# Fitting a minibinder to a UPF0158 family protein

The surface this binder covers has a nonpolar middle, made of methionines and aromatic rings, with a polar loop beside it. Acidic side chains line part of the rim, and a neighboring helical patch presents arginines. The target is a UPF0158 family protein from the Terrabacteria group, possibly a single domain of it.

Target sequence: MERKYKLIKLLEGLEMVSTDNNIYMHKETLAFVMITDENISTYENYASGELNDLLDWEKEFMKEIDDVLNRHEDDYIRLPDSYFLHDHKIMENFIYTLSEHLRDEFLSAIFKKGAFRRFQDLLIKYHLRDEFFEYKRKIYLEKLADWCSMQGIDYE

Starting binder, 65 residues: MPRKITFSELTEEQRDELYEALRDSPYGPGYQSAKEILEERGYDASKSSTNAFLQYFDYKLDKEQ

Backbone model:
């Protein structure tokens, strides 16, 4: 019987997701490993001996990348990426929960360049940071439950 | 032309201060918190620097357990 994973633990990994990374969680230890294309290039240079002056933490990270690259489908769960999470849509949906007089200002902000920064500035201006934080966490938990079901991952 | 210092260019002391700030963050130790912490200190907050900060944070947290 496969292990049940706590959604709150998987959520910890999702909070690190961005457009340029993938997050893996080890099935047994629950440790997270973040990998970008730049990390893979660094790993290849280190493994070939072209890069020698890594700090201790960087060397440990190279071992984690090596483990994921050799074992990622067997030993790791790949968490949902930024495309699945669709943060911009979450922001848009949150805006429609607000008082009608705020909606035009917020909608204008998120459909311009720098949408995430503009959105955060408005949250601060209107004292809505806590409200959005809780809203986003609720949506992420719902998306995680759906994702686990689609992947055949038992969760609680 | 001045440029912002990247996470990789920081001293161990500076990285330790960033670790503590992220650990104590009111919205948790996620990507947005890490980016804001870098920005508040005038460091480079590009995706590359922010990802490196998060990777360092995870490493240090594991060592403290």
């Amino acid at each position: 019987m496969e292990r049940k994973y706590k959604l709150i633990k998987l959520l910890e990994g999702l909070e690190m997701v961005s457009t340029d990374n993938n997050i893996y969680m080890h099935k047994e230890t629950l440790a997270f490993v973040m990998i970008t294309d730049e990390n893979i290039s660094t790993y290849e240079n280190y493994a070939s001996g072209e890069l020698n002056d890594l700090l201790d933490w960087e060397k440990e990270f190279m071992k984690e990348i090596d483990d994921v690259l050799n074992r990622h489908e067997d030993d790791y769960i790949r968490l949902p990426d930024s495309y699945f999470l669709h943060d911009h849509k979450i922001m848009e949906n949150f805006i429609y929960t607000l008082s009608e007089h705020l909606r035009d200002e917020f909608l204008s902000a998120i459909f311009k360049k720098g949408a995430f920064r503009r959105f955060q500035d408005l949250l601060i201006k209107y004292h809505l940071r806590d409200e959005f934080f809780e809203y986003k966490r609720k949506i992420y938990l719902e998306k995680l439950a759906d994702w686990c079901s689609m992947q055949g991952i038992d969760y609680e | 032309m001045p440029r912002k210092i990247t996470f990789s260019e920081l001293t161990e002391e500076q990285r330790d201060e960033l670790y503590e700030a992220l650990r104590d963050s009111p919205y948790g130790p996620g990507y947005q918190s890490a980016k804001e912490i870098l920005e508040e200190r005038g460091y480079d907050a590009s995706k590359s620097s922010t990802n490196a900060f998060l990777q360092y944070f995870d490493y240090k947290l594991d060592k403290e357990q």

All structures and binding effects here are model predictions, and experiments might show something different. Each mutant is compared with the parent sequence, meaning the best design up to that point.

## The third helix and its surroundings

What happens with K47→I, N51→H and A52→S together? The binder's K47 and N51 hydrogen-bond to the target's T19 and N21, respectively, while A52 grazes the target's W57.

Prediction: The modelled interface deteriorates sharply, and the binder cannot be placed reliably. Lost polar contacts may contribute, but no single swap can be blamed.

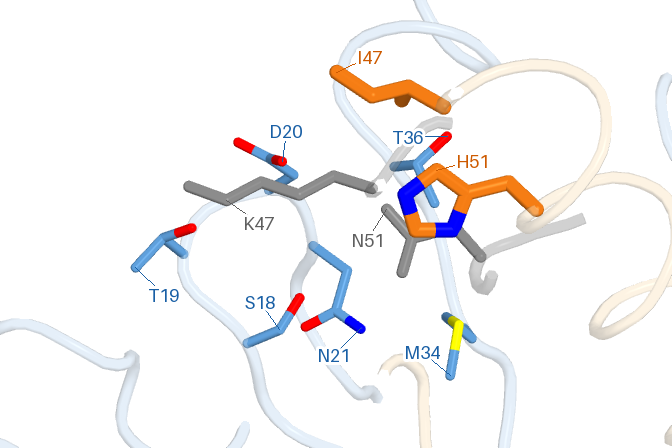
N51→H and K47→I near the target's T19, D20 and N21, with old side chains gray, new ones orange and target residues blue. Throughout, dashed lines are the polar contacts of just the one model drawn; only those that persist from model to model count as bonds in the text.

How does L54→F fare? The binder's leucine rests against the target's M16 and M34.

Prediction: The swap is predicted to destabilize the complex, and the binding position becomes uncertain. A rigid ring may be too bulky for the space by these methionines.

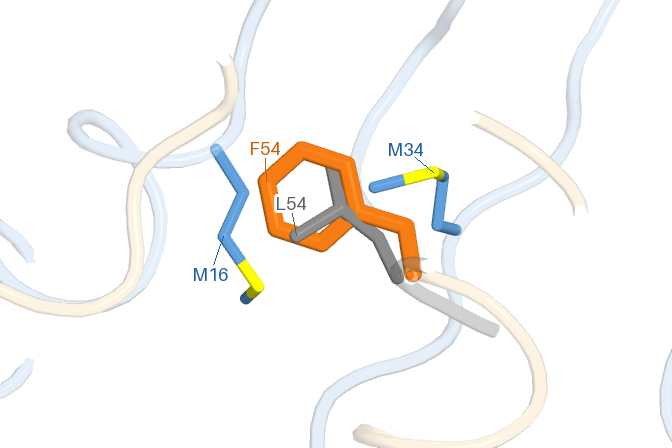
L54→F beside the target's M16 and M34.

What about K47→L alone? The lysine bonds to the target's T19 and lies against its D20.

Prediction: Computed binding is about the same, so the parent stays. The binder shifts, bringing leucine against the target's M34, while the binder's Y27 loses the target's R129 and D130. Gains and losses may cancel.

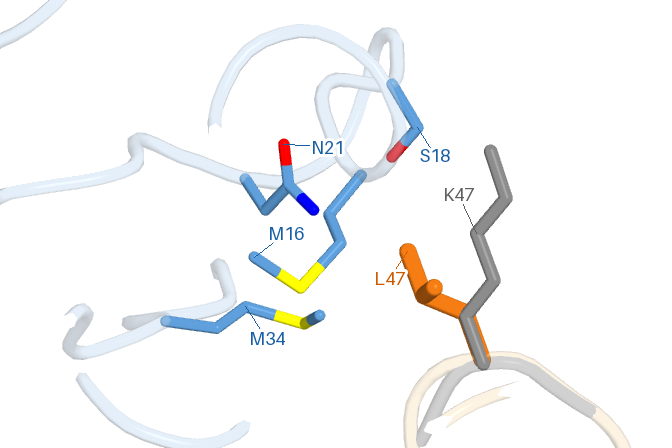
K47→L near the target's M16, N21 and M34, with the old binder overlaid on the new pose.

What does D62→K do? The binder's aspartate sits close to another negative charge, the target's E64.

Prediction: The modelled interface improves greatly, and this mutant becomes the parent sequence. Lysine forms a salt bridge with E64 and a hydrogen bond to the backbone of the target's F32. Turning repulsion into attraction probably explains much of the gain.

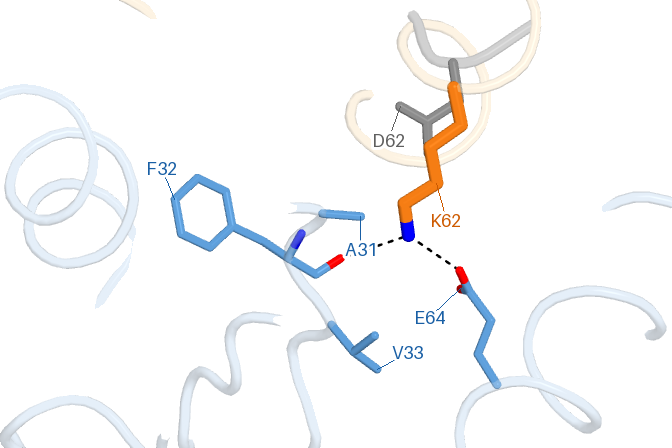
D62→K with the target's F32 and E64.

How does K47→S compare? It removes the long side chain that meets the target's T19 and D20.

Prediction: There is little computed difference, and K47 stays. Serine hydrogen-bonds to D20, perhaps making up for the lost bond to T19.

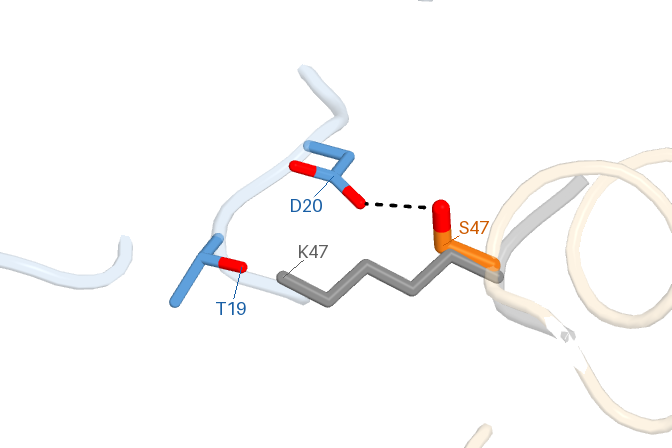
K47→S beside the target's T19 and D20.

## The second helix and the arginine patch

What follows from E36→A, E39→Y and K63→R? These binder residues form salt bridges with the target's R129, R117 and E60, respectively.

Prediction: The mutant is expected to bind much more weakly. R63 keeps its bridge, but A36 has no lasting contact and Y39 only brushes R117. Losing the charge pairs with the arginines is the likely cost, though their separate shares are unclear.

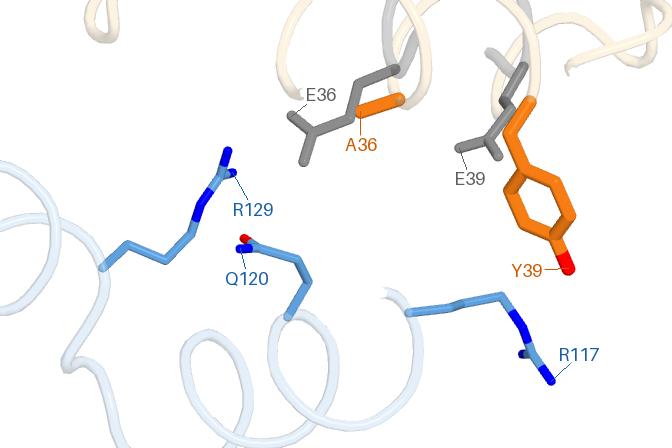
E39→Y and E36→A facing the target's R117 and R129.

Does Q32→N change anything? The binder's glutamine leans on the target's F116.

Prediction: The predicted effect is negative. Asparagine leaves F116 and only skims the target's K136. It keeps the amide but is one carbon shorter, so reach seems to matter.

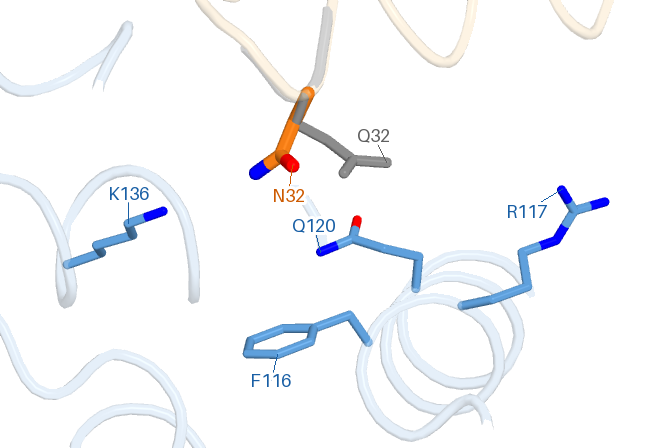
Q32→N near the target's F116 and K136.

And Y27→M, E39→F and Y59→R together? The binder's Y27 lies against the target's R129, D130 and F133 and hydrogen-bonds to D130. E39 pairs with the target's R117, and Y59 covers the target's W57 and E60.

Prediction: The combination is predicted to destabilize the complex severely, leaving no dependable binding position. It removes aromatic surfaces and a charge pair at once, so the cause cannot be narrowed down.

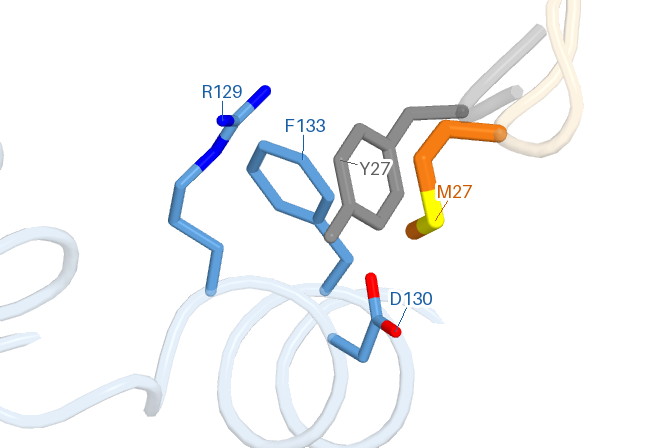
Y27→M with the target's R129, D130 and F133.

## Around the methionines and the charged rim

What does D58→V bring? The binder's aspartate lies against the target's nonpolar M16.

Prediction: Weaker binding is expected. Valine touches both M16 and the target's F32, so the contacts do not explain the loss. Its branching near the backbone, generally unfavorable in helices, might.

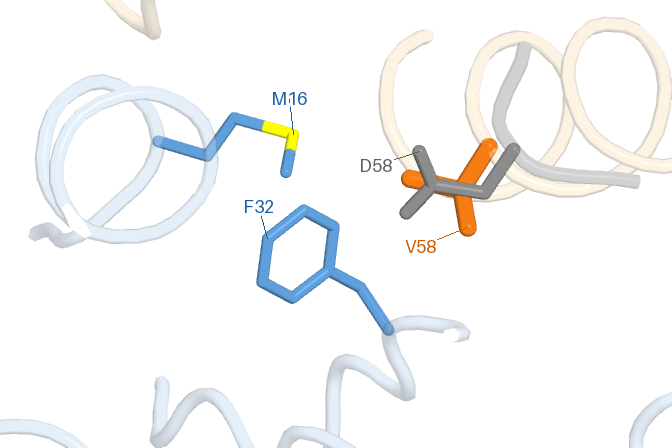
D58→V beside the target's M16 and F32.

What about S48→D? The binder's serine hydrogen-bonds to the target's E38.

Prediction: The predicted effect is roughly neutral, and serine stays. Aspartate puts a negative charge near E38 with no evident penalty, perhaps because water screens the pair.

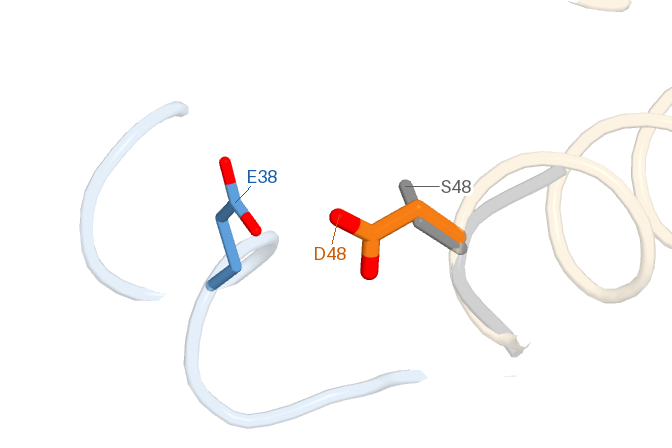
S48→D next to the target's E38.

What does E36→A do on its own? The glutamate's partner is the target's R129.

Prediction: The modelled interface deteriorates badly. Alanine makes no steady contact, and distant contacts go too, including the bond from the binder's N51 to the target's N21. This salt bridge may help seat the whole binder, and the swap alone could account for the earlier result with E39→Y and K63→R.

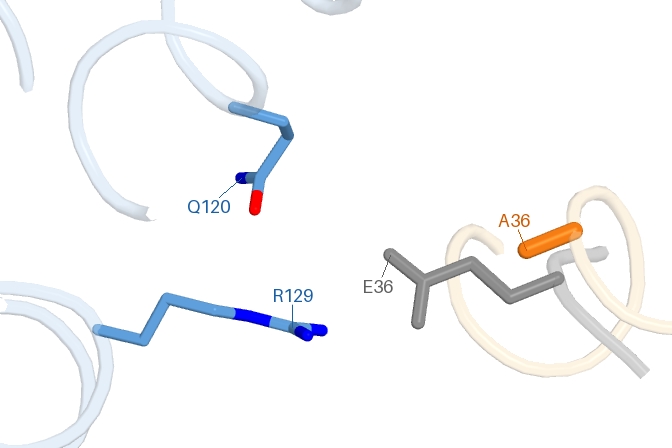
E36→A near the target's Q120 and R129.

How does Y31→E turn out? The binder's tyrosine lies over the target's M16 and S18, and its backbone hydrogen-bonds to the backbone of the target's E15.

Prediction: Much weaker binding is predicted. Glutamate makes only glancing contact, and both the backbone bond and the binder's N51 bond to the target's N21 disappear. A charge probably substitutes poorly for a broad ring here, especially near acidic E15.

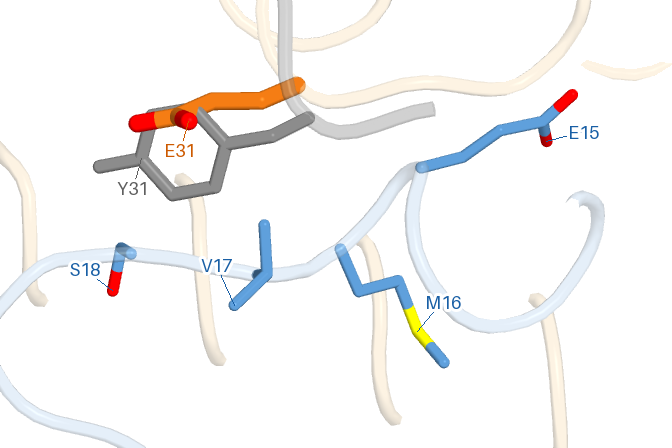
Y31→E along the target's E15, M16, V17 and S18.

What happens with D58→M? The parent's aspartate again starts out against the target's M16.

Prediction: The swap is predicted to stabilize the complex and joins the parent sequence. Methionine keeps M16 and extends to the target's F32, V33 and M34. Given valine's result, greasiness alone seems insufficient: length, flexibility and comfort in a helix probably matter too.

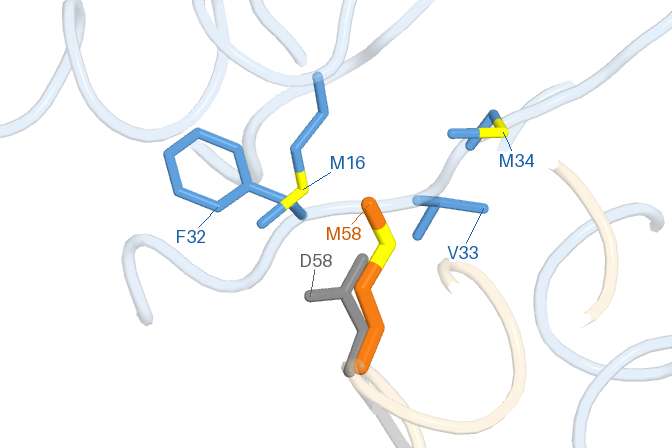
D58→M with the target's M16, F32, V33 and M34.

## The tryptophan face and neighboring positions

What is the effect of R15→V, Y31→V and Q55→M? The binder's R15 grazes the target's L55 and W57, and Y31 covers the target's M16 and S18. Q55 sits against the target's M34 and F61, hydrogen-bonding to the M34 backbone and to the target's N39.

Prediction: The computed effect is strongly negative. V15 loses touch, and V31 keeps the backbone bond and M16 but not S18. M55 gains W57 but cannot make glutamine's hydrogen bonds. Those bonds or the missing ring could matter, but the swaps are not separated.

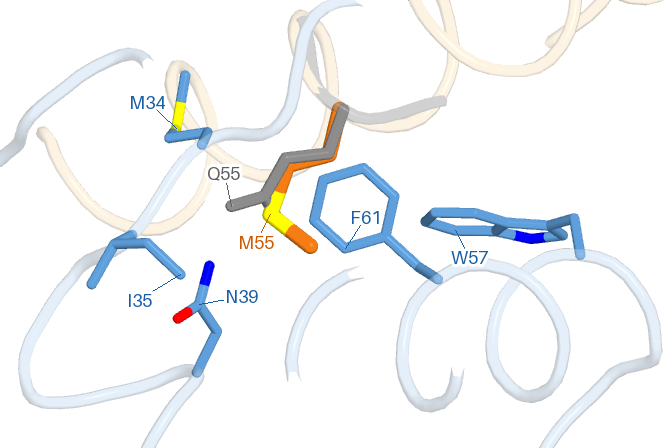
Q55→M among the target's M34, N39, W57 and F61.

Does D24→N make a difference? This aspartate, in the binder's first helix, has no persistent contact with the target.

Prediction: The modelled interface is essentially unchanged, and so is the parent. Asparagine also stays clear of the target, which likely explains the indifference.

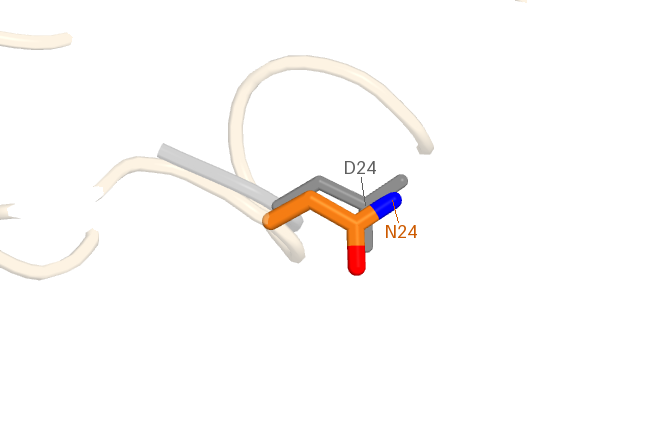
D24→N, with no target residue close enough to draw.

How about N51→F? In the current parent, this asparagine hydrogen-bonds to the target's D20 and N21 and touches its M34.

Prediction: Expected binding stays about level, and N51 is retained. The ring spreads over the target's S18, N21, M34 and T36, plausibly trading hydrogen bonds for packing of similar value.

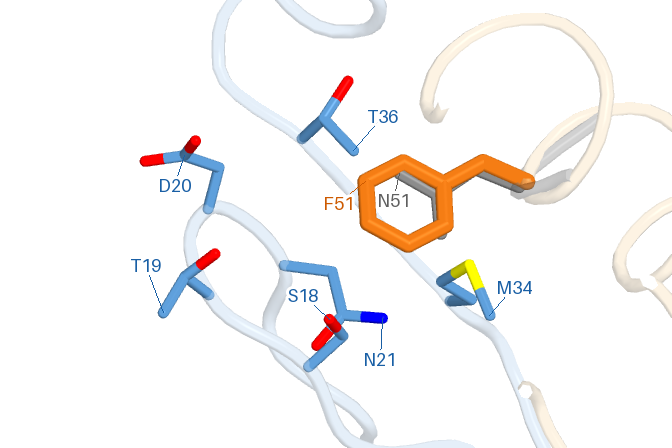
N51→F among the target's S18, N21, M34 and T36.

What comes of E39→P, L54→Q and F57→R? The binder's E39 pairs with the target's R117, L54 meets the target's M16 and M34, and F57 has no regular partner.

Prediction: This mutant is predicted to bind far more weakly. P39 loses the salt bridge, Q54 puts a polar group against the methionines, and R57 just brushes M16. Proline may also distort its helix. Any of these could contribute.

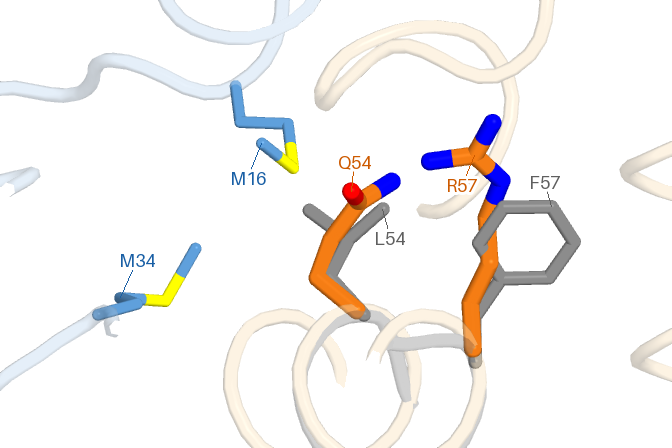
L54→Q and F57→R near the target's M16 and M34.

What do P26→K, S33→T and A52→T do together? The binder's P26 and S33 have no stable target contacts, and A52 is at the fringe of the target's W57.

Prediction: Tighter binding is predicted, and all three swaps enter the parent. K26 forms a salt bridge with the target's D130, and the binder's Y27 gains a bond to that residue's backbone. T52 settles against W57 as the binder's F7 leaves it, while T33 remains out of contact. The new charge pair and packing are plausible contributors, but neither is tested alone.

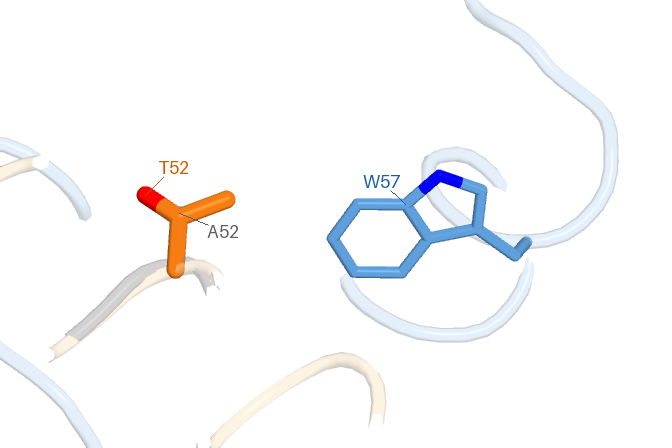
A52→T beside the target's W57.

What about S48→Y, L54→I and Y59→V? The binder's S48 now only skirts the target's E38. L54 rests on the target's M16 and M34, and Y59 on its W57 and E60.

Prediction: The modelled interface deteriorates steeply, with no trustworthy placement of the binder. Losing the ring at 59 or reshaping 54 may be responsible, though added bulk at 48 cannot be excluded.

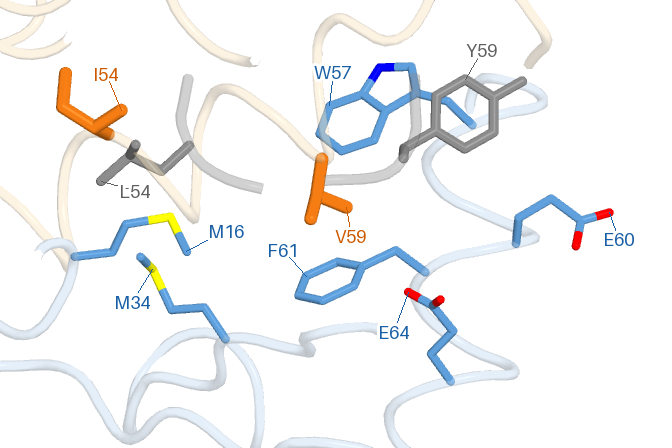
Y59→V and L54→I near the target's M16, M34, W57 and E60, with the mutant overlaid on the earlier design's pose.

## What this surface asks of a binder

The best design carries P26→K, S33→T, A52→T, D58→M and D62→K. It is predicted to bind much more tightly than the starting binder, with a confidently modelled interface.

Final sequence: MPRKITFSELTEEQRDELYEALRDSKYGPGYQTAKEILEERGYDASKSSTNTFLQYFMYKLKKEQ

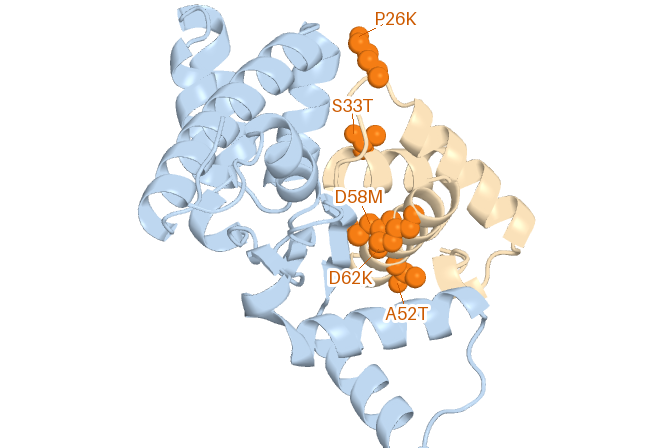
The final complex, with the target pale blue, the binder pale orange and side chains changed from the start as orange spheres.

The predictions favor matched charges on the rim. The clearest cases are the binder's K62 opposite the target's E64, and its E36 opposite the target's R129. The binder's E39 and K26 pair with the target's R117 and D130, though their support comes only from combined swaps.

In the middle, they favor leucine at binder position 54 and a long, flexible methionine at 58, against the target's M16 and M34. Tyrosine at 31 and the reach of glutamine at 32 are also preferred. The binder's Y27, T52, Q55 and Y59 are reasonable to keep, although none is tested alone.

Binder positions 24, 47, 48 and 51 tolerate the single swaps tried, with no predicted gain. The models argue against an acid at 31 or 62, alanine at 36, asparagine at 32, phenylalanine at 54 and valine at 58.